# Fitting a nanobody to an acidic helix and a strand

An acidic helix beside a strand poses two chemical problems for a binder. Carboxylates are costly to pull out of water unless hydrogen-bond donors or positive charges take its place, while a strand's backbone pairs only with a chain lying at the proper distance and angle. This site on a DUF3055 family protein presents both.

The target sequence: MMNTHAQEMIRESENKEIHLKMIEFNVRGNDVVATFLYEDLFEAEDVHLAPRPKDPMFLHVDDLEEITEALDEKGIAYHIRNDEFI

The starting binder, a 125-residue nanobody: EVQLVESGGGLVQPGGSLRLSCAASGFTVSDYYMSWVRQAPGKGLEWIGRITRSGSITYNPSLKSLVTISRDNSKNTLYLQMNSLRAEDTATYYCARENTYERWSGGDLSGLAYWGQGTTVTVSS

This is the structural model for those sequences.
């Protein structure tokens, strides 16, 4: 069964109104923040008609491998930064 | 010193099979994500697939039916099994190790820090 966080990320990659460029995972200790980066900037004269970017997701580091395996299977781009190694 | 040495390349007939090896030294192969990458003559680099530390494998969808990646931890060696080879599979095949501080999605070569010298596979009648 696919991880619930991975399912949400895949749904966002299939969003036809705003194009996901990549997911950035920032790892600090056991905590991971996933941020959604989009390649299109929507220029709308009426802002409440514009699609909204997805809010960041908060994950545990233990889930990261399973999530990124699912993203790789779907061809979804991501970048992992591990602040504990800077 | 980190080293990766590919071997097993050579001449093979179309439809044939070949197993490539990547012998690792200076590190334990199961501690890192490892990838196979190839480069056909005059072409760019093409990512083949990746094996994680836990042993899960992700493939380039275009090559998934042709290749199998495996790892033998007792020999500190990564393998690439190739089947039903075609002329377009003629290439130099490399293994590469990801770094630990920054990783990228499969197919993005940016995170591959250490590369072997490659082994050449020629598929010809």
């Amino acid at each position: 069964m696919m991880n619930t966080h991975a399912q949400e990320m895949i749904r966002e990659s299939e969003n036809k109104e705003i194009h996901l460029k990549m997911i950035e995972f920032n790892v600090r200790g056991n905590d991971v923040v996933a941020t959604f980066l989009y390649e299109d900037l929507f220029e709308a004269e009426d802002v409440h008609l514009a699609p909204r970017p997805k809010d960041p997701m908060f994950l545990h580091v233990d889930d990261l491998e399973e999530i990124t395996e699912a993203l790789d299977e779907k061809g979804i781009a991501y970048h992992i930064r591990n602040d504990e190694f800077i | 010193e980190v080293q990766l040495v590919e071997s097993g390349g050579g001449l093979v007939q179309p439809g044939g099979s070949l197993r490539l090896s990547c012998a690792a030294s200076g590190f334990t192969v199961s501690d890192y994500y490892m990838s196979w990458v190839r480069q056909a003559p005059g072409k760019g680099l093409e990512w083949i697939g990746r094996i994680t530390r836990s042993g899960s494998i992700t493939y380039n969808p275009s090559l998934k039916s042709l290749v199998t990646i495996s790892r033998d931890n007792s020999k500190n060696t990564l393998y690439l099994q190739m089947n039903s080879l075609r002329a377009e599979d003629t290439a130099t095949y490399y293994c590469a190790r990801e770094n630990t501080y920054e990783r990228w999605s499969g197919g993005d070569l940016s995170g591959l820090a250490y590369w072997g010298q490659g082994t050449t596979v020629t598929v010809s009648s």

All structures here are computed models, and all binding outcomes are predictions drawn from them rather than measurements. Numbering runs sequentially along each chain, without an antibody scheme.

At the outset, the binder's CDR2 loop faces the target helix: Arg50 forms a salt bridge with Asp72, Thr52 and Ser54 hydrogen-bond to Glu65, and Ser56 to Glu69. In CDR3, Tyr101, Arg103 and Ser105 pair backbone to backbone with target Asn82, Ile80 and Tyr78, respectively.

Each mutant is made from the best design so far, called the parent sequence, and replaces it only by ranking higher.

## 1. S54K and S105W

Q: Do S54K and S105W undermine what the parent sequence already does well?

A: Yes, predicted binding is far worse. In the parent, binder Ser54 hydrogen-bonds to target Glu65, and Ser105 nestles against target Ala77 and Tyr78. The mutant cannot be placed reliably on the target. Replacing small serines with bulky side chains may crowd either spot.

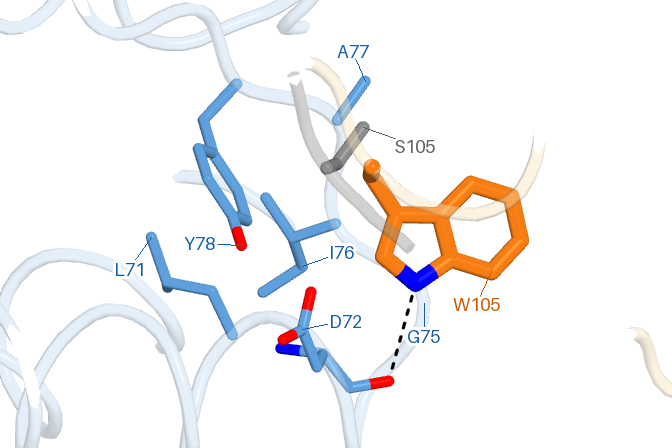
S105W near target Asp72, Ile76, Ala77 and Tyr78, with the old side chain gray, the new one orange and target residues blue. The close-ups each come from a single predicted structure, whose polar contacts are dashed; the text follows the consensus of the predictions, so the two can differ.

## 2. Y33M

Q: Relative to the parent sequence, would Y33M be expected to raise or lower binding?

A: Lower it, most likely. Tyr33, in the binder's CDR1, only grazes target Glu65, yet methionine leaves the binding arrangement uncertain. So faint a contact explains little; perhaps the ring supports neighboring loops.

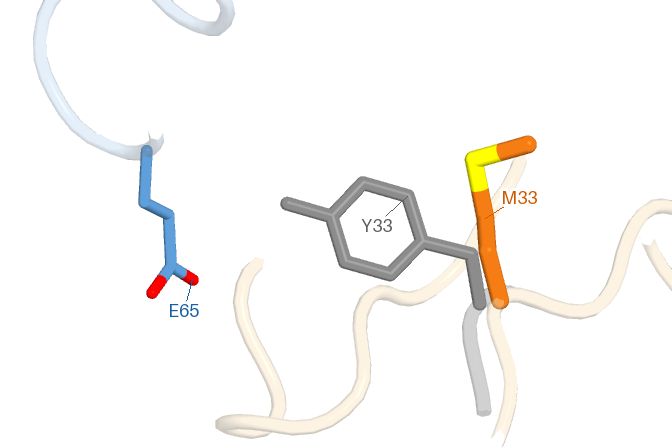
Y33M beside target Glu65.

## 3. T100E

Q: Would the T100E mutant bind less well than the parent sequence?

A: No, it is predicted to bind better, and T100E is carried forward. At this CDR3 position, threonine and glutamate alike merely brush target Asn82, so the contacts do not explain the gain.

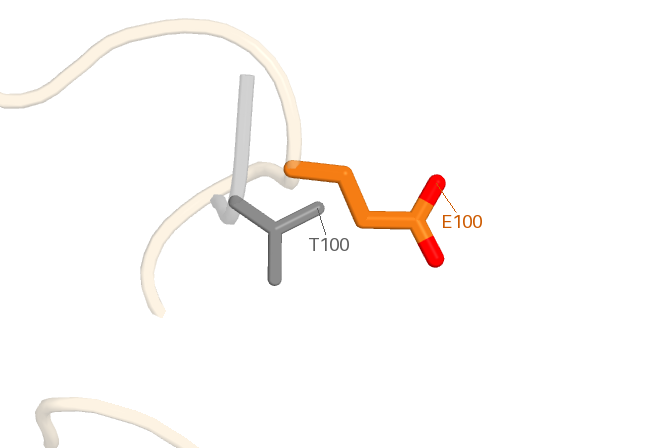
T100E, with no target residue close enough to draw.

## 4. E100S and W104Y

Q: Is the mutant with E100S and W104Y a stronger or weaker binder than the parent sequence?

A: Stronger, by prediction, and it becomes the parent sequence. Binder Ser100 stays at the fringe of target Asn82, as glutamate does. Further along CDR3, Trp104 rests against target Met22 and His79; tyrosine gives up Met22 but keeps His79 and adds a hydrogen bond to it. That bond may help, though neither edit is tested alone.

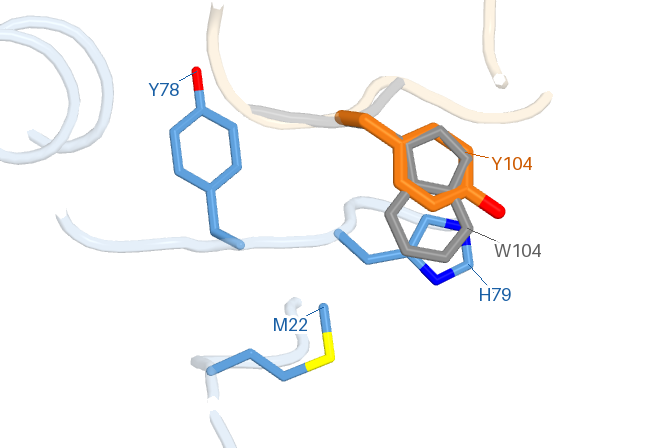
W104Y with target Met22, Tyr78 and His79.

## 5. T52Q and S54K

Q: Do T52Q and S54K give the target a stronger partner than the parent sequence?

A: No, a far weaker one is predicted. Binder Thr52 and Ser54 both hydrogen-bond to target Glu65. Gln52 only skims the helix, and Lys54 leans on Glu65 without forming a salt bridge. A new hydrogen bond from binder Ser100's backbone to target Asn82 does not compensate. Short hydroxyl side chains seem to meet the carboxylate more precisely than long, flexible ones.

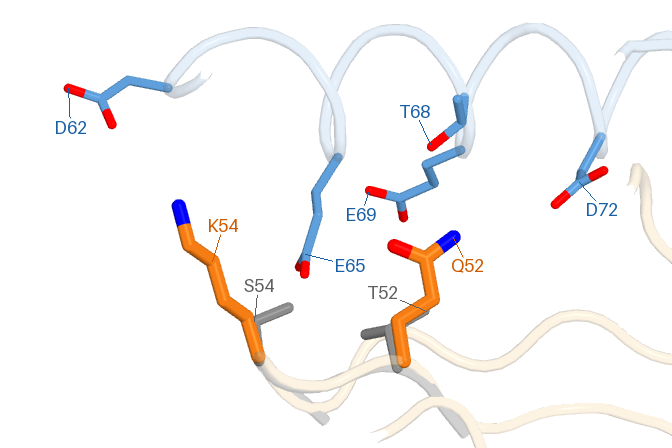
T52Q and S54K facing target Glu65, Thr68, Glu69 and Asp72.

## 6. E102D and Y104S

Q: What do E102D and Y104S do to affinity for the target?

A: They sharply reduce predicted affinity. In the parent's CDR3, Glu102 and Tyr104 hydrogen-bond to target His79, with the tyrosine also lying against it. No dependable complex emerges for the mutant. Aspartate has less reach and serine has no ring, so either could loosen the hold on the histidine.

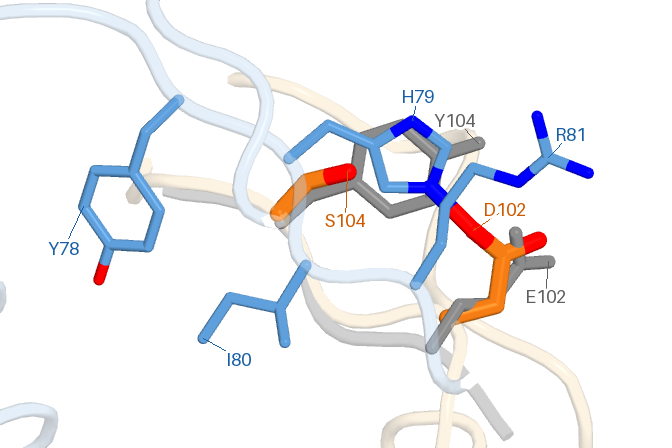
E102D and Y104S along target Tyr78, His79, Ile80 and Arg81.

## 7. T52K and S54Y

Q: Do T52K and S54Y undercut the parent sequence's hold on the target?

A: Yes, severely, according to the prediction. The edits remove the binder's short hydroxyl side chains that bond to target Glu65, and the mutant's position becomes unclear. Lysine looks attractive beside an acidic helix, but fit may matter more here than charge.

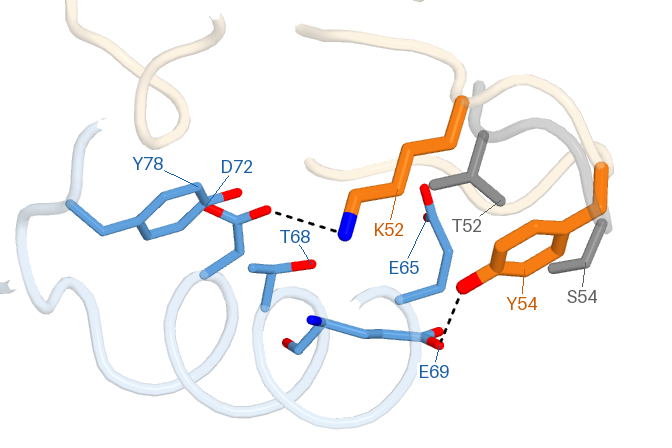
T52K and S54Y near target Glu65, Thr68, Glu69 and Asp72.

## 8. R53H and E102L

Q: Should R53H and E102L raise or lower binding relative to the parent sequence?

A: They are expected to lower it greatly. Binder Arg53, in CDR2, lightly touches target Glu65, while Glu102 hydrogen-bonds to target His79. The mutant has no trustworthy placement. Histidine is mostly uncharged at neutral pH and leucine's side chain cannot hydrogen-bond, so both changes are plausible causes.

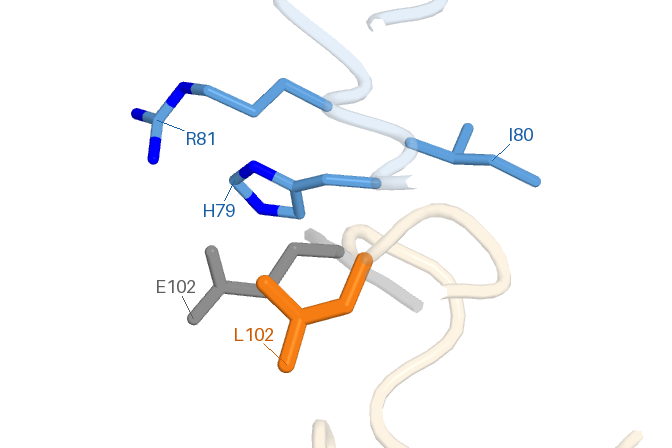
E102L laid onto the parent's pose, beside target His79, Ile80 and Arg81.

## 9. S54H and S105L

Q: Would the mutant with S54H and S105L bind less well than the parent sequence?

A: Yes, far less well in the model, with no convincing docked arrangement. The parent uses Ser54 to bond to target Glu65 and Ser105 to lie along target Ala77 and Tyr78. As in mutant 1, both serines grow at once, suggesting that at least one has little spare room.

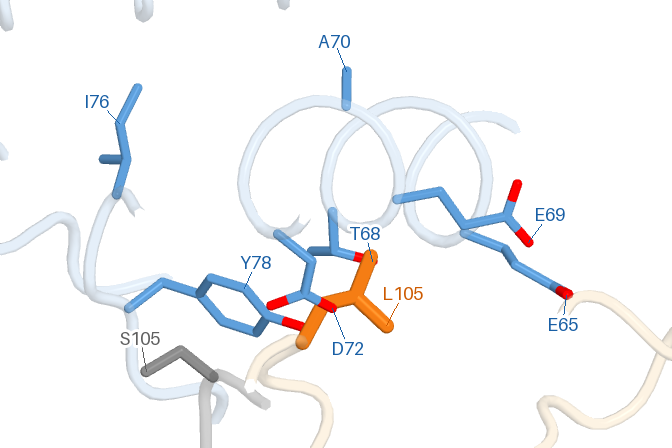
S105L laid onto the parent's pose, with target Thr68, Glu69, Asp72, Ile76 and Tyr78.

## 10. S56K and T58W

Q: Do S56K and T58W make a stronger or weaker binder than the parent sequence?

A: A much weaker one, as computed. In CDR2, Lys56 loses serine's hydrogen bond to target Glu69. Trp58 spreads over target Glu69, Asp72 and Glu73, where threonine scarcely reaches Asp72. Elsewhere, binder Arg53 gains a salt bridge to Glu65 and Tyr101 settles against Asn82, but Thr52 and Ser54 lose hydrogen bonds to Glu65. Covering carboxylates with a largely nonpolar ring while removing their partners probably outweighs the added contact.

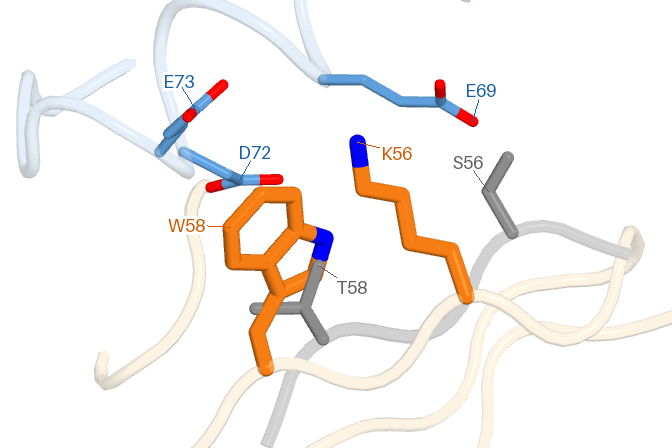
S56K and T58W with target Glu69, Asp72 and Glu73.

## 11. S100Q

Q: Does S100Q offer the target a stronger partner than the parent sequence?

A: No, the prediction is a weaker one. Binder Ser100 has marginal contact with target Asn82, and glutamine has no consistent contact at all. Size alone is an unlikely reason, since the similarly long glutamate improves on threonine in mutant 3. The contacts leave this unexplained.

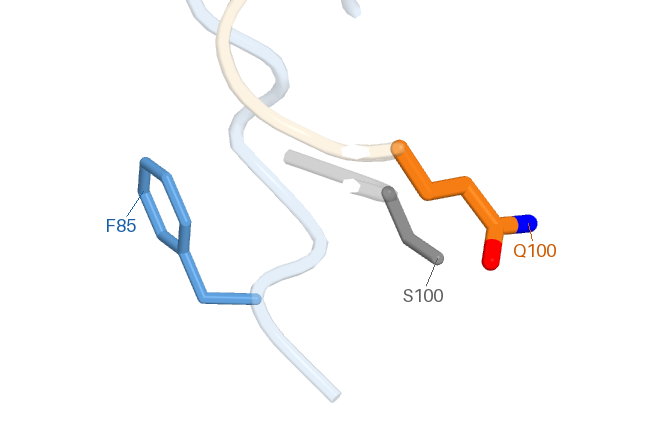
S100Q near target Phe85.

## 12. S105A and G106L

Q: How do S105A and G106L affect affinity?

A: They reduce modeled affinity. Binder Ala105 preserves serine's packing and backbone pairing on the strand. Leu106 keeps glycine's backbone hydrogen bond to target Asp72 and adds packing there. The losses appear in CDR2, where hydrogen bonds disappear from Arg50 to target Tyr78 and from Thr52 and Ser54 to target Glu65. A locally comfortable change may shift a neighboring loop.

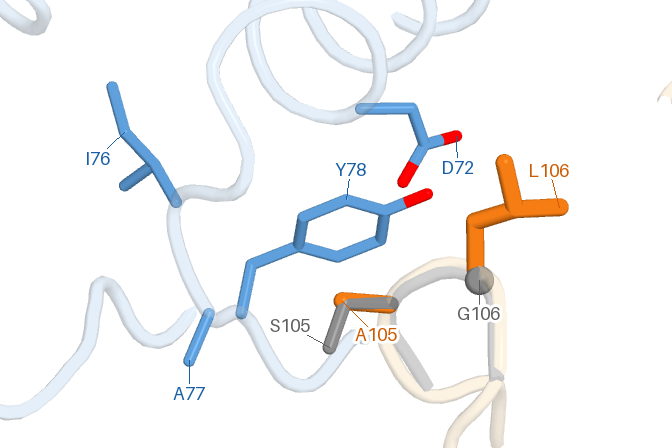
S105A and G106L against target Asp72, Ile76, Ala77 and Tyr78.

## 13. R103N

Q: Does R103N undermine what the parent sequence does well?

A: Yes, predicted binding falls steeply. Yet asparagine at this CDR3 position retains arginine's backbone pairing and packing with target Ile80, so the contacts do not account for the drop. Arginine's length, or its positive charge near an acidic target, may matter.

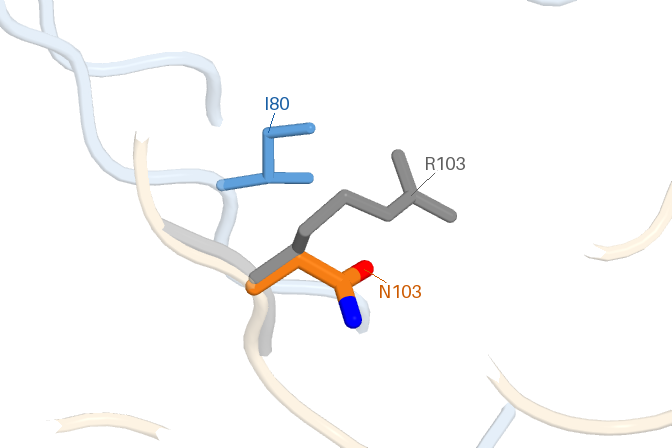
R103N beside target Ile80.

## 14. R103E

Q: Compared with the parent sequence, is R103E expected to raise or lower binding?

A: Lower it, most likely by a wide margin. Binder Arg103 pairs with target Ile80, whereas the glutamate mutant finds no well-defined placement. Reversing the charge could repel the target's acids, though neutral asparagine also fares badly, so losing arginine may be enough.

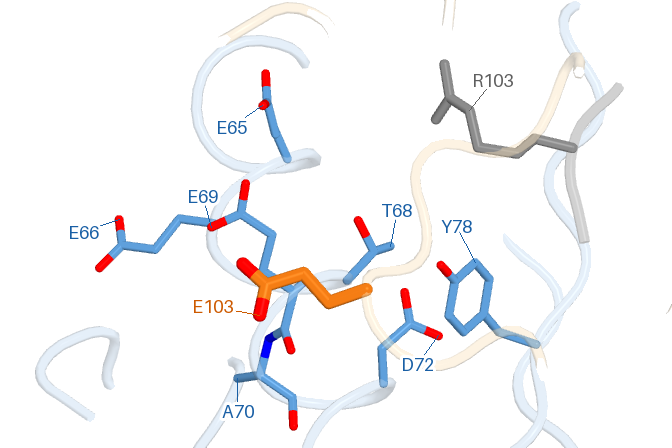
R103E laid onto the parent's pose, with target Glu65, Thr68, Glu69, Asp72 and Tyr78.

## 15. S54D

Q: Would the S54D mutant bind less well than the parent sequence?

A: Yes, it is predicted to bind far less well, and its orientation is uncertain. Binder Ser54 can donate a hydrogen bond to target Glu65. Aspartate swaps that hydroxyl for a negative charge near Glu65 and Glu69, probably turning attraction into repulsion.

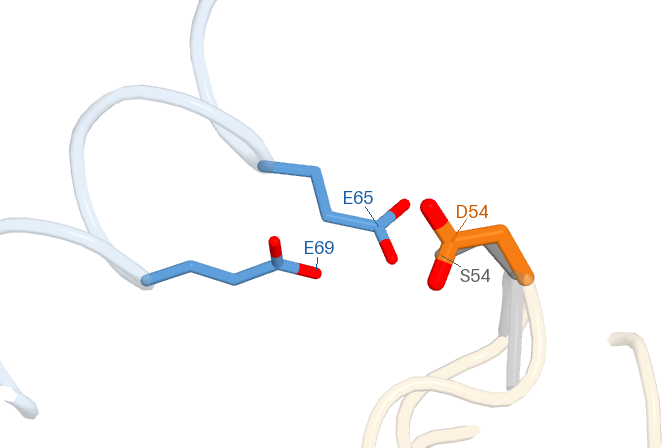
S54D laid onto the parent's pose, near target Glu65 and Glu69.

## 16. R103Y

Q: Is the R103Y mutant a stronger or weaker binder than the parent sequence?

A: Far weaker, by prediction. Binder Arg103's contact with target Ile80 gives way to an unresolved complex. With an amide, an acid and now a large aromatic all faring poorly, the position seems to favor arginine's combination of reach, flexibility and positive charge.

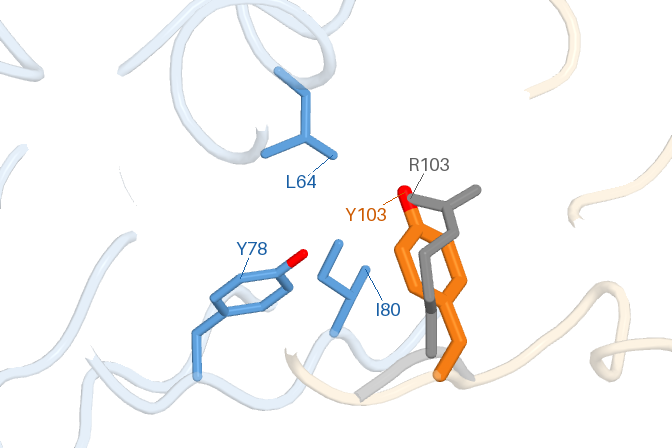
R103Y with target Leu64, Tyr78 and Ile80.

## 17. Y101F and S105D

Q: Do Y101F and S105D yield a stronger partner than the parent sequence?

A: No, a much weaker one is expected. Binder Tyr101 and Ser105 pair with the backbones of target Asn82 and Tyr78, but the mutant cannot be positioned with confidence. Phenylalanine removes only a hydroxyl, while aspartate brings a charge to a packed position near target Asp72. The latter is the likelier cause, though the pair cannot prove it.

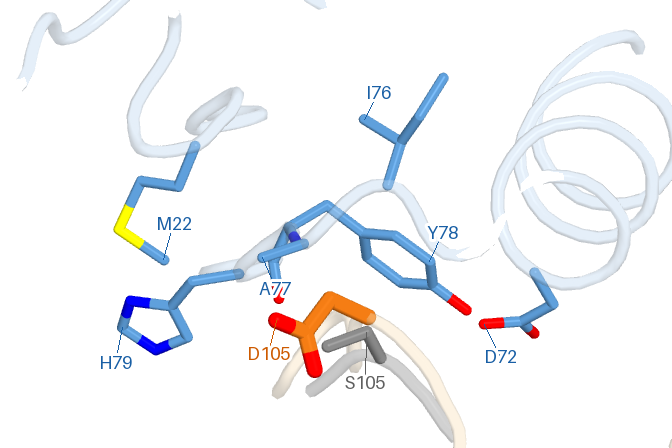
S105D laid onto the parent's pose, with target Asp72, Ala77, Tyr78 and His79.

## 18. Y101I

Q: What does Y101I do to affinity for the target?

A: It reduces predicted affinity. Binder Ile101 still hydrogen-bonds to target Asn82 through its own backbone, but tyrosine's backbone-to-backbone pairing is gone. Isoleucine branches close to the main chain and lacks a flat ring, which may alter how CDR3 lies on the strand.

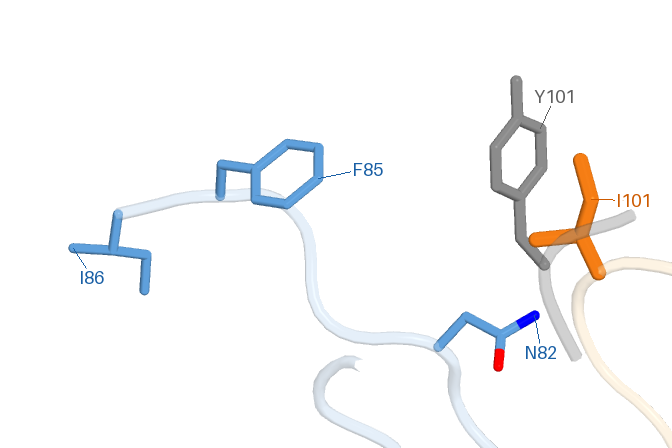
Y101I near target Asn82, Phe85 and Ile86.

## 19. Y104W and G106P

Q: Do Y104W and G106P undermine what the parent sequence already does well?

A: No, they build on it: predicted binding improves, and both are kept. Binder Trp104 gives up tyrosine's hydrogen bond to target His79 but lies against both His79 and Met22. Pro106 trades glycine's backbone hydrogen bond to target Asp72 for packing against Asp72 and Tyr78, and may stiffen the loop.

The helix contacts rearrange too. Binder Thr52 and Ser54 release target Glu65 and now bond to Glu69, while Glu65 gains packing from binder Tyr33 and a salt bridge from Arg53. Both acids thus have partners, which may make the shift affordable. Neither edit can be credited alone.

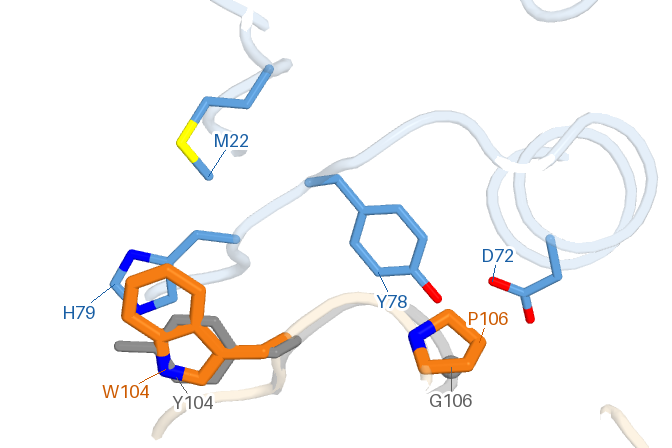
Y104W and G106P with target Met22, Asp72, Tyr78 and His79.

## What this target wants from a binder

Mutant 19 is the best design overall, predicted to bind far better than the start, with moderate confidence in its modeled interface. Its net edits are T100S and G106P, since position 104 returns to tryptophan.

The final sequence: EVQLVESGGGLVQPGGSLRLSCAASGFTVSDYYMSWVRQAPGKGLEWIGRITRSGSITYNPSLKSLVTISRDNSKNTLYLQMNSLRAEDTATYYCARENSYERWSPGDLSGLAYWGQGTTVTVSS

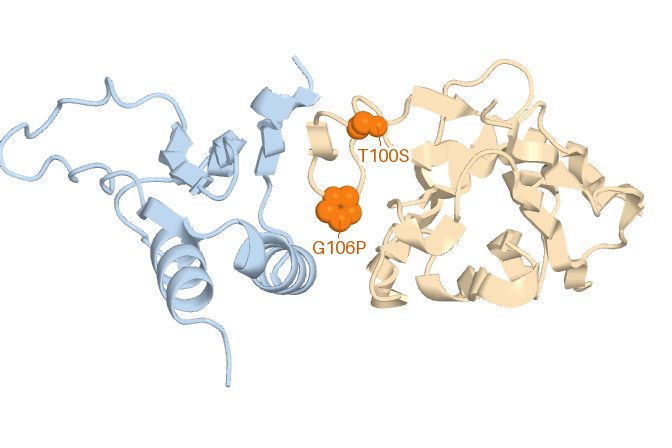
The final complex, with the target pale blue, the binder pale orange and side chains that differ from the start as orange spheres.

Along the target strand, the predictions favor backbone pairing from binder positions 101, 103 and 105 to Asn82, Ile80 and Tyr78. Side chains still matter: tyrosine at 101 rests on target Phe85, arginine at 103 far outranks every replacement tried, and a small serine fits at 105, although that position is only ever edited alongside another. Binder Glu102 and an aromatic ring at 104 hold target His79, while proline at 106, tested together with Trp104, sits against target Asp72 and Tyr78. Serine serves at 100 for reasons the contacts do not reveal.

Along the acidic helix, the predictions favor short hydroxyl donors at binder positions 52, 54 and 56 around target Glu69. Arginines at 50 and 53 supply salt bridges to target Asp72 and Glu65, with binder Tyr33 alongside Glu65.

The predictions disfavor an acid at binder position 54, any tested replacement of Arg103, and paired edits that enlarge CDR2's small residues, put bulk or charge at 105, or strip His79 of its partners. Every mutant that adds lysine near the acidic helix ranks far worse, suggesting that an opposite charge helps only where its side chain fits.